Client: The target is a pilus assembly protein from Moraxellaceae: MQPPRPGGIINFPIREISNLQSCYMPFVLGGGLFIPSNRPVVLGDDVFVVTSLPESSERIPLTGKVIWISHRASGTRPAGFAIQLLGEEGIKFKNAAEKLLVGKLSSANPTFTL

The starting nanobody, numbered sequentially along its chain, is: QVQLVESGGGLVQAGGSLRLSCGASGTIADFPFVGWYRQASGKQRELVASITDFGSANYADSVKGRFTISRDNAKNTVYLQMNSLKPEDTAVYYCKAHPGPGAGSDYYWGQGTQVTVSS

Backbone model:
Amino acid sequence: MQPPRPGGIINFPIREISNLQSCYMPFVLGGGLFIPSNRPVVLGDDVFVVTSLPESSERIPLTGKVIWISHRASGTRPAGFAIQLLGEEGIKFKNAAEKLLVGKLSSANPTFTL
Amino acid sequence: QVQLVESGGGLVQAGGSLRLSCGASGTIADFPFVGWYRQASGKQRELVASITDFGSANYADSVKGRFTISRDNAKNTVYLQMNSLKPEDTAVYYCKAHPGPGAGSDYYWGQGTQVTVSS
């Protein structure tokens, strides 16, 4: 019996603009995505994520590299990890996410500035 | 609460080097994501380099191999070493400190430092 492959497949659909604002990281080159999770990961790991953007049923396959890990320290920060998006699908996701956050938002509460 | 101050800009000939510093009045260690952005006259501000508190550094293609970002939490400072400068690197350079996902809306920009590269 072969051991399970490291990383596995992560399903992380993003259903609302507010969720996209919380997890999309424009301050990461190439775009970043924060995934709340108790899954153990190591910096530099490659992960495979199947996601979707608000207002679309399209499933988006992404590959990312773990660049940051949020450990549960005080209960004010969710546990999880951030990936840097890679490849052409990463570029497509970045462009679509940023368009949704800039073009659709007229929020009274300022966003983190796409 | 936190103020960021960029320094080290100036006029330099093409092919030259500059080192920018971003000093913080608060604790830079509270900001796991720090980036250098630049804005040329009439252009949008663009991210050129970023670094995490784990030391993961990333660069825009236009500066890769020429610029190096580094972080010294003991000195409360983030640096951008810029080598092999080109006239197209002319811009106001800003640092930005971001507390990461799941944190509040408190991120901070510096006031900027002008870099001018002459041919």
């Amino acid at each position: 019996m072969q051991p399970p492959r490291p990383g596995g497949i992560i399903n992380f659909p993003i259903r609302e603009i507010s969720n996209l604002q919380s997890c999309y990281m424009p301050f990461v080159l190439g775009g970043g995505l924060f995934i709340p999770s108790n899954r153990p990961v190591v910096l530099g790991d490659d992960v495979f994520v199947v996601t979707s953007l608000p207002e679309s049923s399209e499933r988006i396959p992404l590959t990312g590299k773990v660049i940051w890990i949020s450990h549960r320290a005080s209960g004010t920060r969710p546990a999880g990890f951030a990936i840097q998006l890679l490849g052409e699908e990463g570029i497509k996701f970045k462009n679509a996410a940023e368009k949704l956050l800039v073009g659709k938002l007229s929020s009274a509460n300022p966003t983190f500035t796409l | 609460q936190v103020q960021l101050v960029e320094s080290g800009g100036g006029l330099v000939q093409a092919g030259g080097s500059l080192r920018l510093s971003c000093g913080a009045s608060g604790t830079i260690a509270d900001f796991p994501f720090v980036g250098w952005y630049r804005q040329a006259s009439g252009k949008q501000r663009e991210l050129v380099a970023s670094i995490t508190d784990f030391g993961s550094a990333n660069y825009a293609d236009s500066v890769k191999g020429r610029f190096t970002i580094s972080r010294d939490n003991a000195k409360n400072t983030v640096y951008l070493q810029m080598n092999s400068l080109k006239p197209e690197d002319t811009a106001v350079y800003y640092c930005k400190a971001h507390p990461g996902p799941g944190a509040g809306s408190d991120y901070y920009w510096g006031q900027g430092t002008q870099v001018t590269v002459s041919s």

Consultant: All the structures here, and every verdict on whether a mutation strengthens, weakens or maintains binding, come from computation rather than measurement.

Client: The first step is P99R, in the nanobody's CDR3. What happens?

Consultant: Predicted binding is improved, and this becomes the working design. P99 only grazes the target's R77, whereas R99 hydrogen-bonds to it through the backbone. The pose shifts: binder A103 gains backbone-to-backbone hydrogen bonds with target Q21 and Y24 and rests on P26, while binder S56 loses its hydrogen bond to the target's I67 backbone. Removing proline's constraint may let the loop settle better.

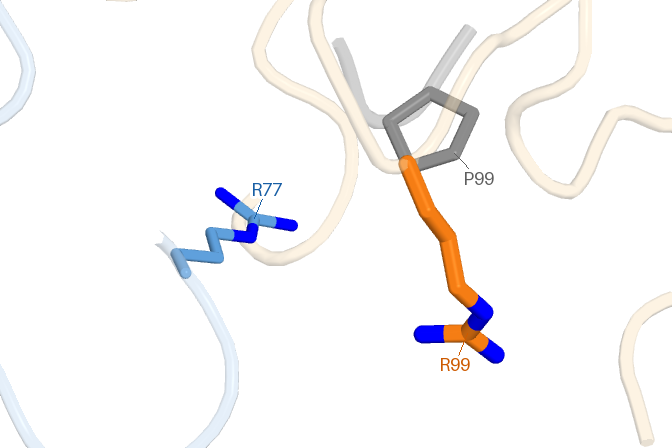
P99R beside target R77, with the old side chain gray, the new one orange and target residues blue. Only one of the repeated predictions is pictured each time, with dashes for its possible hydrogen bonds; the description keeps to bonds found in a majority of the models.

Client: What about H98Y, next door?

Consultant: Predicted affinity is much lower, so H98 stays. Histidine and tyrosine both lie against the target's F27, so the contacts don't explain the drop. The larger ring may simply fit less well.

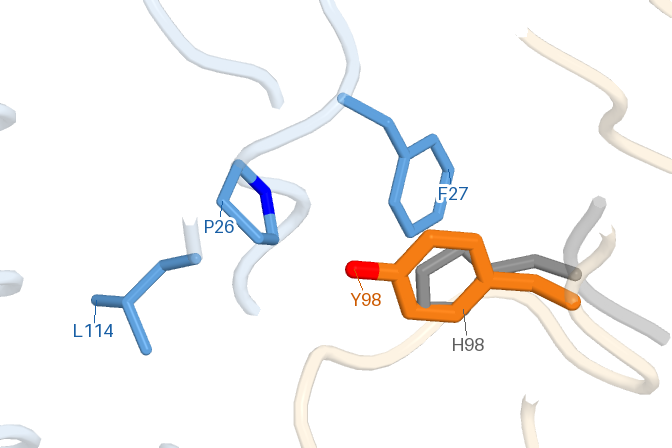
H98Y with target P26, F27 and L114.

Client: And F33I/G102A, which changes CDR1 and CDR3 together?

Consultant: The pair is predicted to be very harmful and is dropped. Binder F33 sits against the target's M25, F27 and W68, while G102 skims target Q21 through Y24 and F27. The variant has no reliable placement on the target, and this step cannot separate the two mutations.

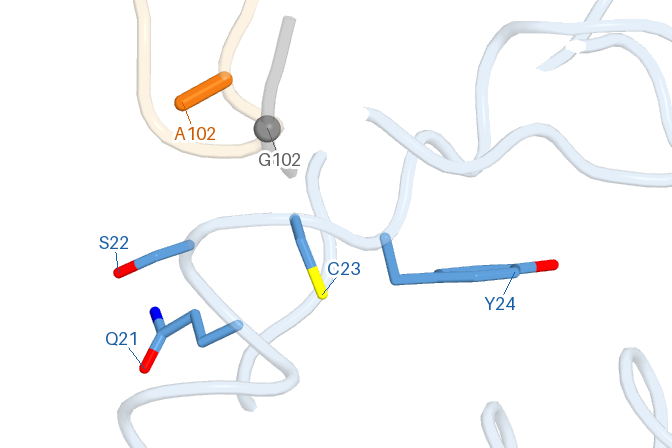
G102A with target Q21, S22, C23 and Y24.

Client: How does F33I do alone?

Consultant: Predicted binding is sharply reduced, again without a trustworthy pose. F33I is therefore enough to do the damage, leaving the effect of G102A unknown. Isoleucine is hydrophobic, but probably cannot replace a flat ring among the target's M25, F27 and W68.

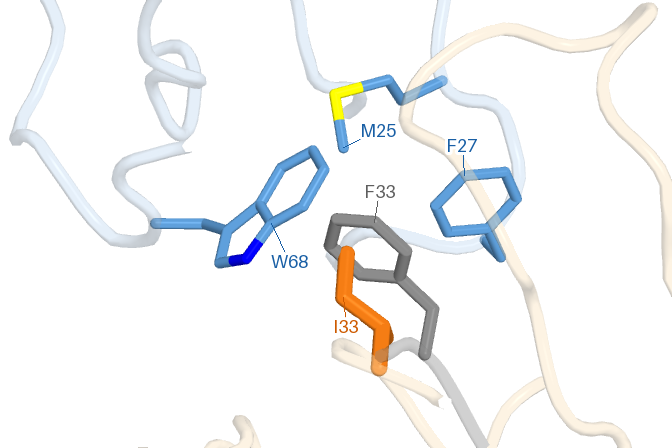
F33I with target M25, F27 and W68.

Client: Back in CDR3, what does G100T do?

Consultant: It gives a much lower predicted affinity. G100 lightly brushes target F27 and R77, while threonine leans on T76. Binder S50 gains a hydrogen bond to the target's F27 backbone and binder P101 reaches P78, but R99 loses its bond to R77. Glycine may allow a loop shape that a branched residue resists, so it stays.

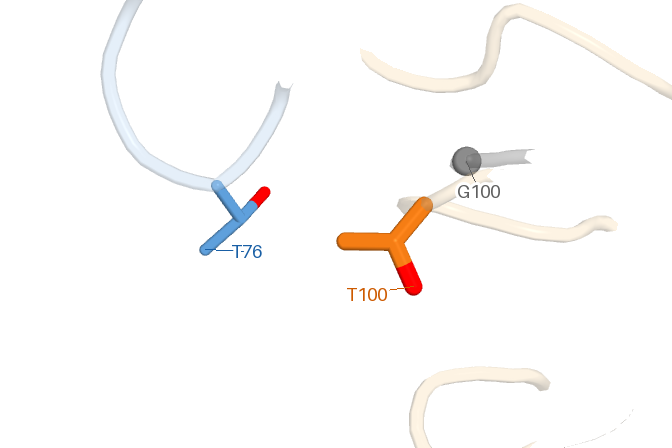
G100T with target T76.

Client: What is the verdict on F33L?

Consultant: Leucine is predicted to be very harmful too, and no dependable complex emerges. It branches farther from the backbone than isoleucine, yet still lacks the aromatic face that F33 presents to the target's M25, F27 and W68.

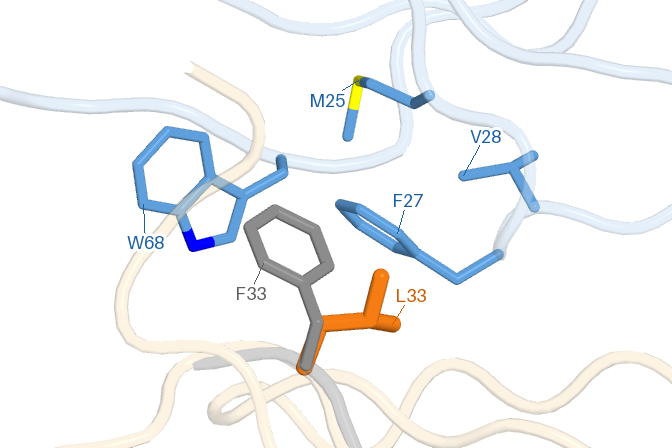
F33L laid onto the working design's pose, with target M25, F27, V28 and W68.

Client: And F33W?

Consultant: Predicted binding is greatly reduced, with the pose left uncertain. Aromatic character alone is evidently insufficient. The patch formed by target M25, F27 and W68 seems to suit phenylalanine's particular size and shape, and the working design keeps it.

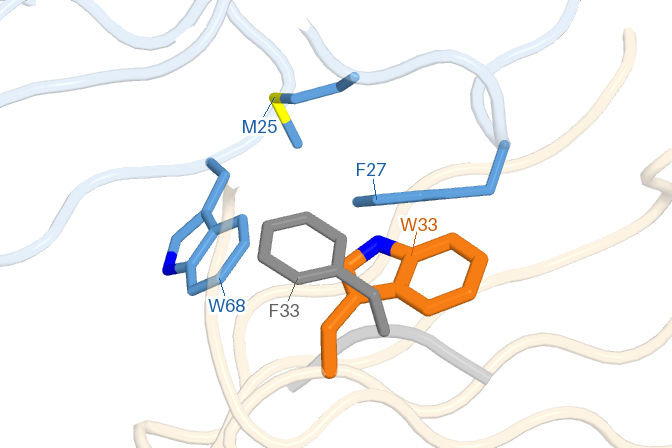
F33W with target M25, F27 and W68.

Client: How does P101H in CDR3 fare?

Consultant: Predicted affinity falls a long way, so P101 remains. Proline nestles against the target's M25, F34 and W68. Histidine keeps F34 and W68, reaches P78 and hydrogen-bonds to the S22 backbone, but gives up M25. Binder T52 and A103 also gain packing on target W68 and Y24, respectively. These additions apparently cannot replace proline's compact nonpolar fit or its hold on the loop's shape.

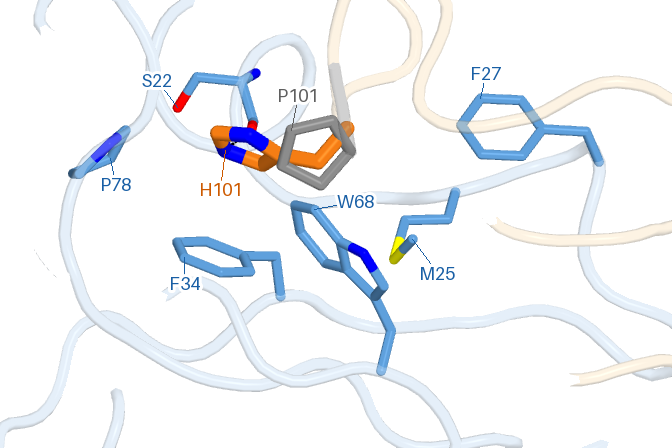
P101H with target S22, M25, F27, F34, W68 and P78.

Client: Moving to CDR2, what about F54N?

Consultant: It is predicted to be very harmful, and the nanobody no longer finds a well-defined position. F54 covers the target's L43, W68 and I69, a hydrophobic surface that a small polar amide is probably ill suited to bury.

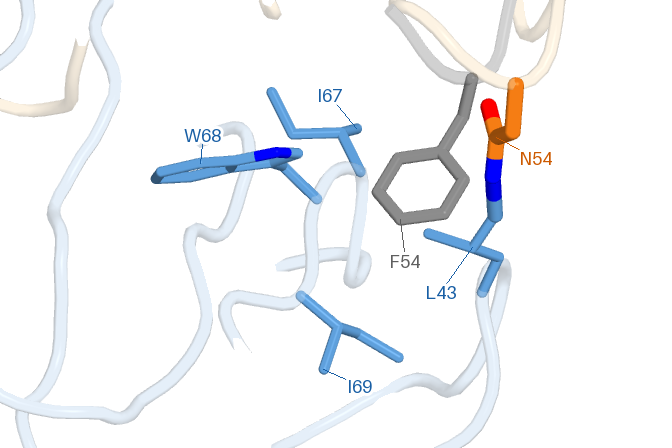
F54N with target L43, I67, W68 and I69.

Client: What comes of G100P?

Consultant: Much lower predicted affinity, and no credible pose. Since G100 has only glancing contact with target F27 and R77, the cause may lie in the binder's backbone. Proline, like threonine, restricts conformations that glycine adopts easily.

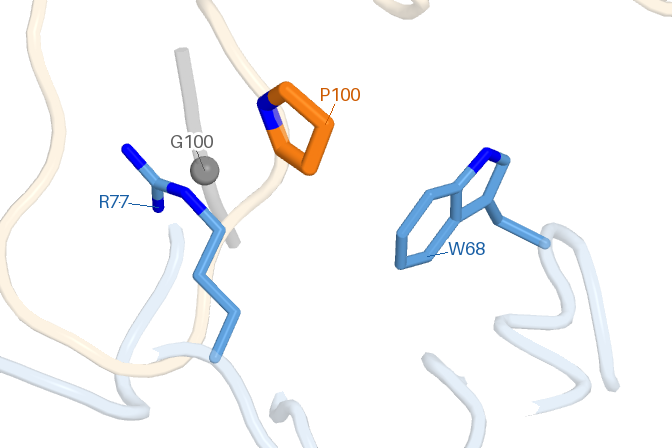
G100P with target W68 and R77.

Client: Next is F54Y/R99P. How does that compare?

Consultant: Predicted binding is strongly reduced, and neither mutation is kept. Y54 retains the packing on target L43, W68 and I69, adding hydrogen bonds to H71 and the I69 backbone. With proline back at 99, however, the bond to target R77 disappears, the pose shifts, and binder A103 loses Q21, Y24 and P26. That reverses the gains of the first step and casts suspicion on R99P, though tyrosine's own effect is not isolated.

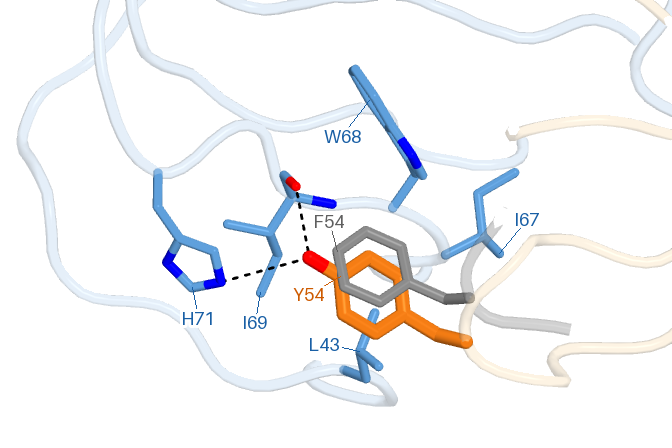
F54Y with target L43, I67, W68, I69 and H71.

Client: What does P32E do in CDR1?

Consultant: This mutation is predicted to be very harmful, leaving no convincing arrangement of the complex. P32 rests on the target's W68. Glutamate puts a flexible, charged chain where a rigid nonpolar ring was, which may disturb both that contact and the neighboring binder F33.

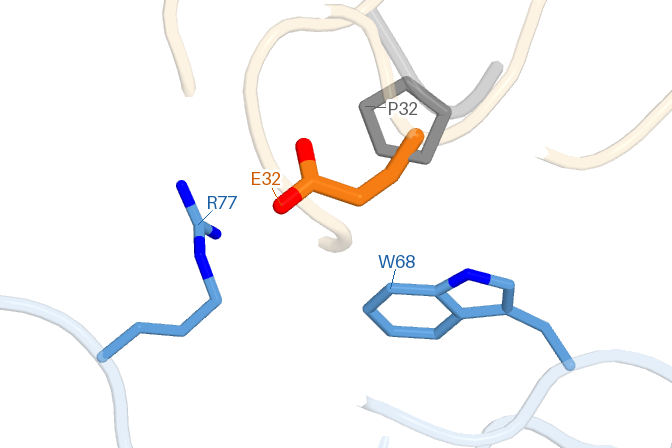
P32E with target W68 and R77.

Client: And H98M?

Consultant: Predicted affinity is far lower, with no reliable pose to inspect. Methionine could in principle suit the target's F27, but it lacks histidine's compact ring and polar nitrogens, either of which may matter here.

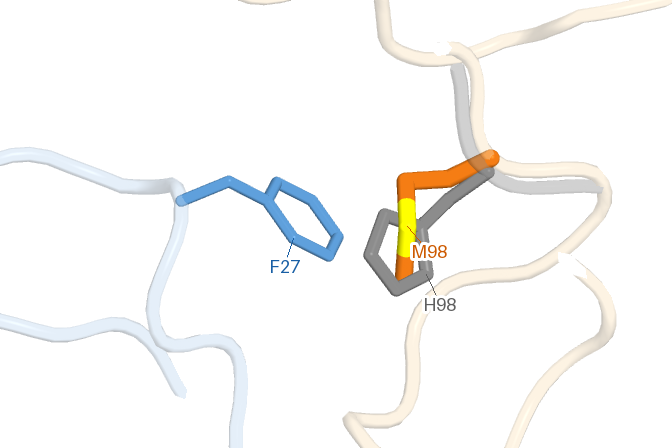
H98M with target F27.

Client: What about H98A?

Consultant: Predicted binding is again much reduced. Alanine makes no lasting contact with the target, so the packing on F27 goes, as does binder R99's bond to target R77. With tyrosine, methionine and alanine all faring poorly, the position seems to want histidine's specific shape and chemistry.

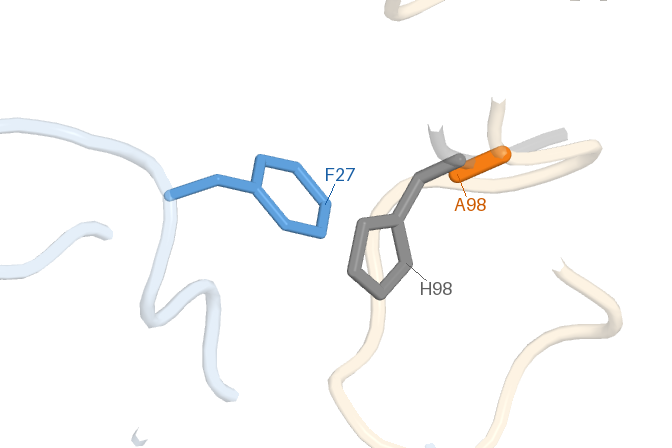
H98A with target F27.

Client: How does the CDR3 pair P101V/Y107E turn out?

Consultant: It is predicted to be very harmful and yields no settled pose. In the working design, P101 fits against target M25, F34 and W68, and Y107 hydrogen-bonds to the backbone of the target's S106. Losing proline's ring would fit the P101H result, but either mutation could be responsible.

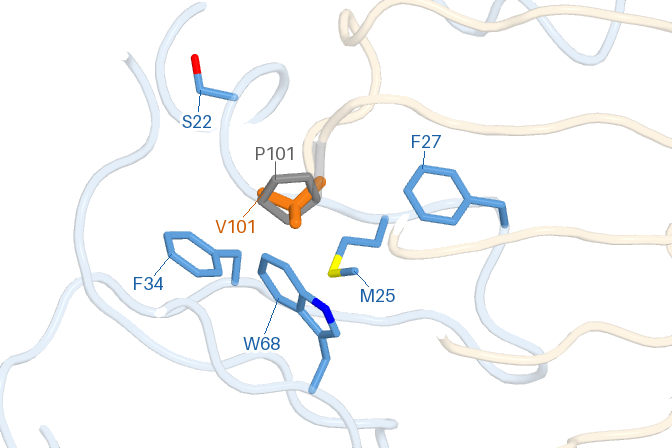
P101V with target S22, M25, F27, F34 and W68.

Client: What happens with T52N in CDR2?

Consultant: Predicted affinity is higher, and T52N joins P99R in the working design. Threonine hardly reaches the target's I67 and W68, whereas asparagine hydrogen-bonds to the I67 backbone and lies against W68. Its amide seems to have the right reach for this strand. Binder S50 also gains a hydrogen bond to the target's F27 backbone. R99's bond to target R77 is lost, so that bond appears dispensable.

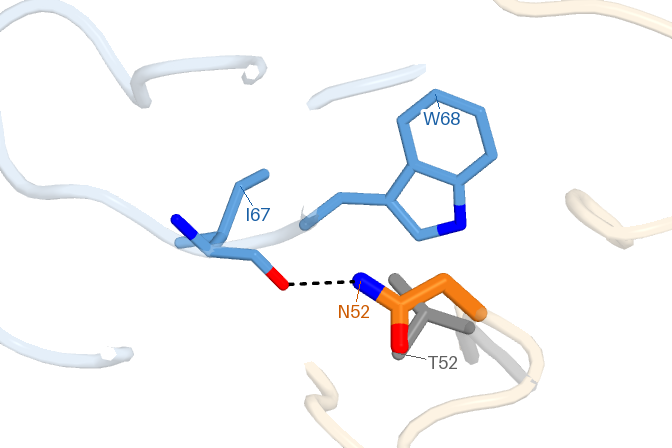
T52N with target I67 and W68.

Client: From there, what does N52K/G102M do?

Consultant: Predicted binding is heavily reduced, no dependable pose remains, and the pair is set aside. Lysine removes the amide that bonds to the target's I67 backbone, while methionine adds bulk where G102 runs along target Q21 through Y24 and F27. Either could spoil the fit, and their effects cannot be separated.

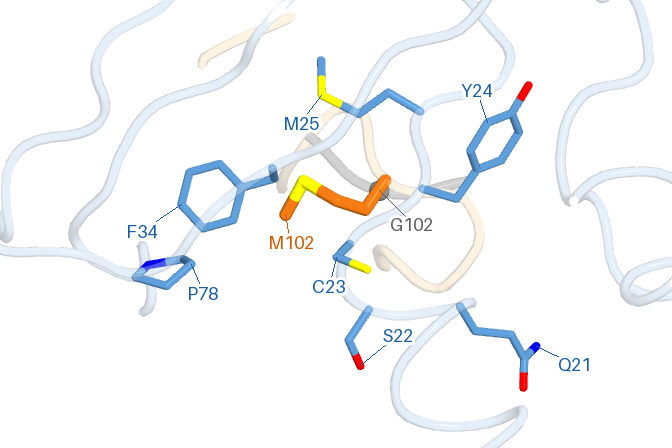
G102M with target Q21, S22, C23, Y24, M25, F34 and P78.

Client: And S56V/N58D, both in CDR2?

Consultant: Together they are predicted to be helpful, and both enter the working design. S56 only grazes the target's I67, while valine packs against it, a natural pairing of nonpolar side chains. D58 keeps N58's packing on target L29 but trades a hydrogen bond to the L29 backbone for one to Q84, whose amide can donate to a carboxylate. Binder S50 loses its bond to target F27. The gain belongs to the pair, since neither is tried alone.

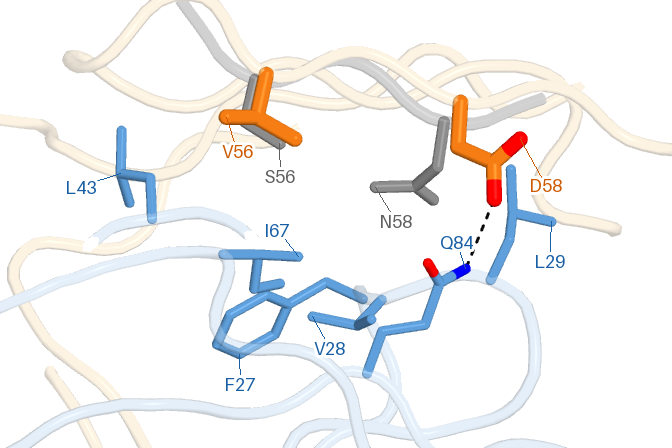
S56V/N58D with target F27, V28, L29, L43, I67 and Q84.

Client: What about F33T/Y107Q?

Consultant: Predicted affinity is much lower and the pose is unresolved, so the working design stands. By this point Y107 has no stable target contact, while F33 still sits against target M25, F27 and W68. The single mutations at 33 make F33T the likelier cause, although Y107Q is not cleared.

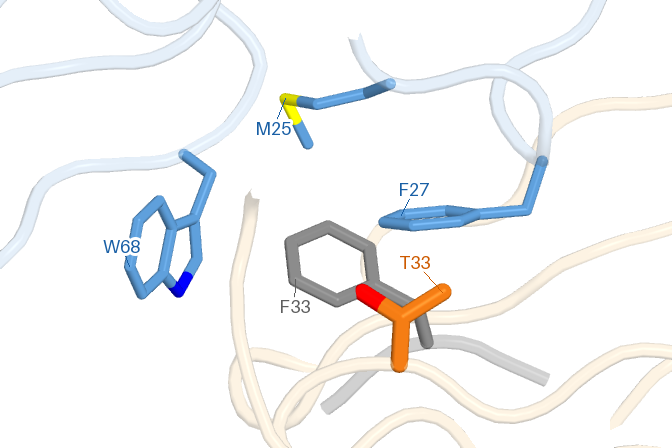
F33T with target M25, F27 and W68.

Client: Which design comes out best overall?

Consultant: The one carrying T52N/S56V/N58D/P99R. Its modelled interface is confident, and its predicted binding is greatly improved over the start.

Its sequence is: QVQLVESGGGLVQAGGSLRLSCGASGTIADFPFVGWYRQASGKQRELVASINDFGVADYADSVKGRFTISRDNAKNTVYLQMNSLKPEDTAVYYCKAHRGPGAGSDYYWGQGTQVTVSS

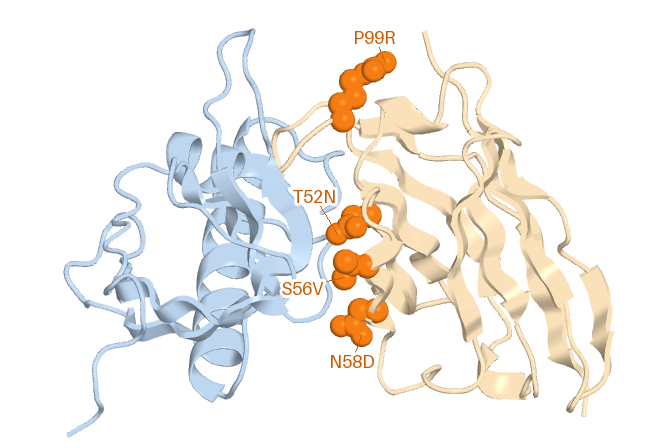
The final complex, with the target pale blue, the binder pale orange and side chains that differ from the start as orange spheres.

Client: What does this target want from a binder?

Consultant: The predictions favor a close nonpolar fit around the target's W68, M25 and F27. On the binder, that means phenylalanine at 33, proline at 32 and 101, histidine at 98 against target F27, and an aromatic ring at 54 over target L43, W68 and I69. Framework L47 also covers target F27 and L29.

Around that core, they favor short polar side chains with well-placed partners: binder N52 with the target's I67 backbone, D53 with W68, and D58 with Q84, the last accompanied by a small hydrophobic V56 on I67. In CDR3, they favor arginine over proline at 99 and glycine at 100, in a loop whose A103 backbone pairs with target Q21 and Y24 and whose G104 backbone pairs with Q21. Glycine is the cautious choice at 102, which is never changed alone.

The predictions argue against reshaping F33 or H98, putting polar or charged residues in place of P32, F54 or P101, and stiffening position 100. New hydrogen bonds alone do not ensure higher predicted affinity, and seem most useful when the core packing and the shape of CDR3 are preserved.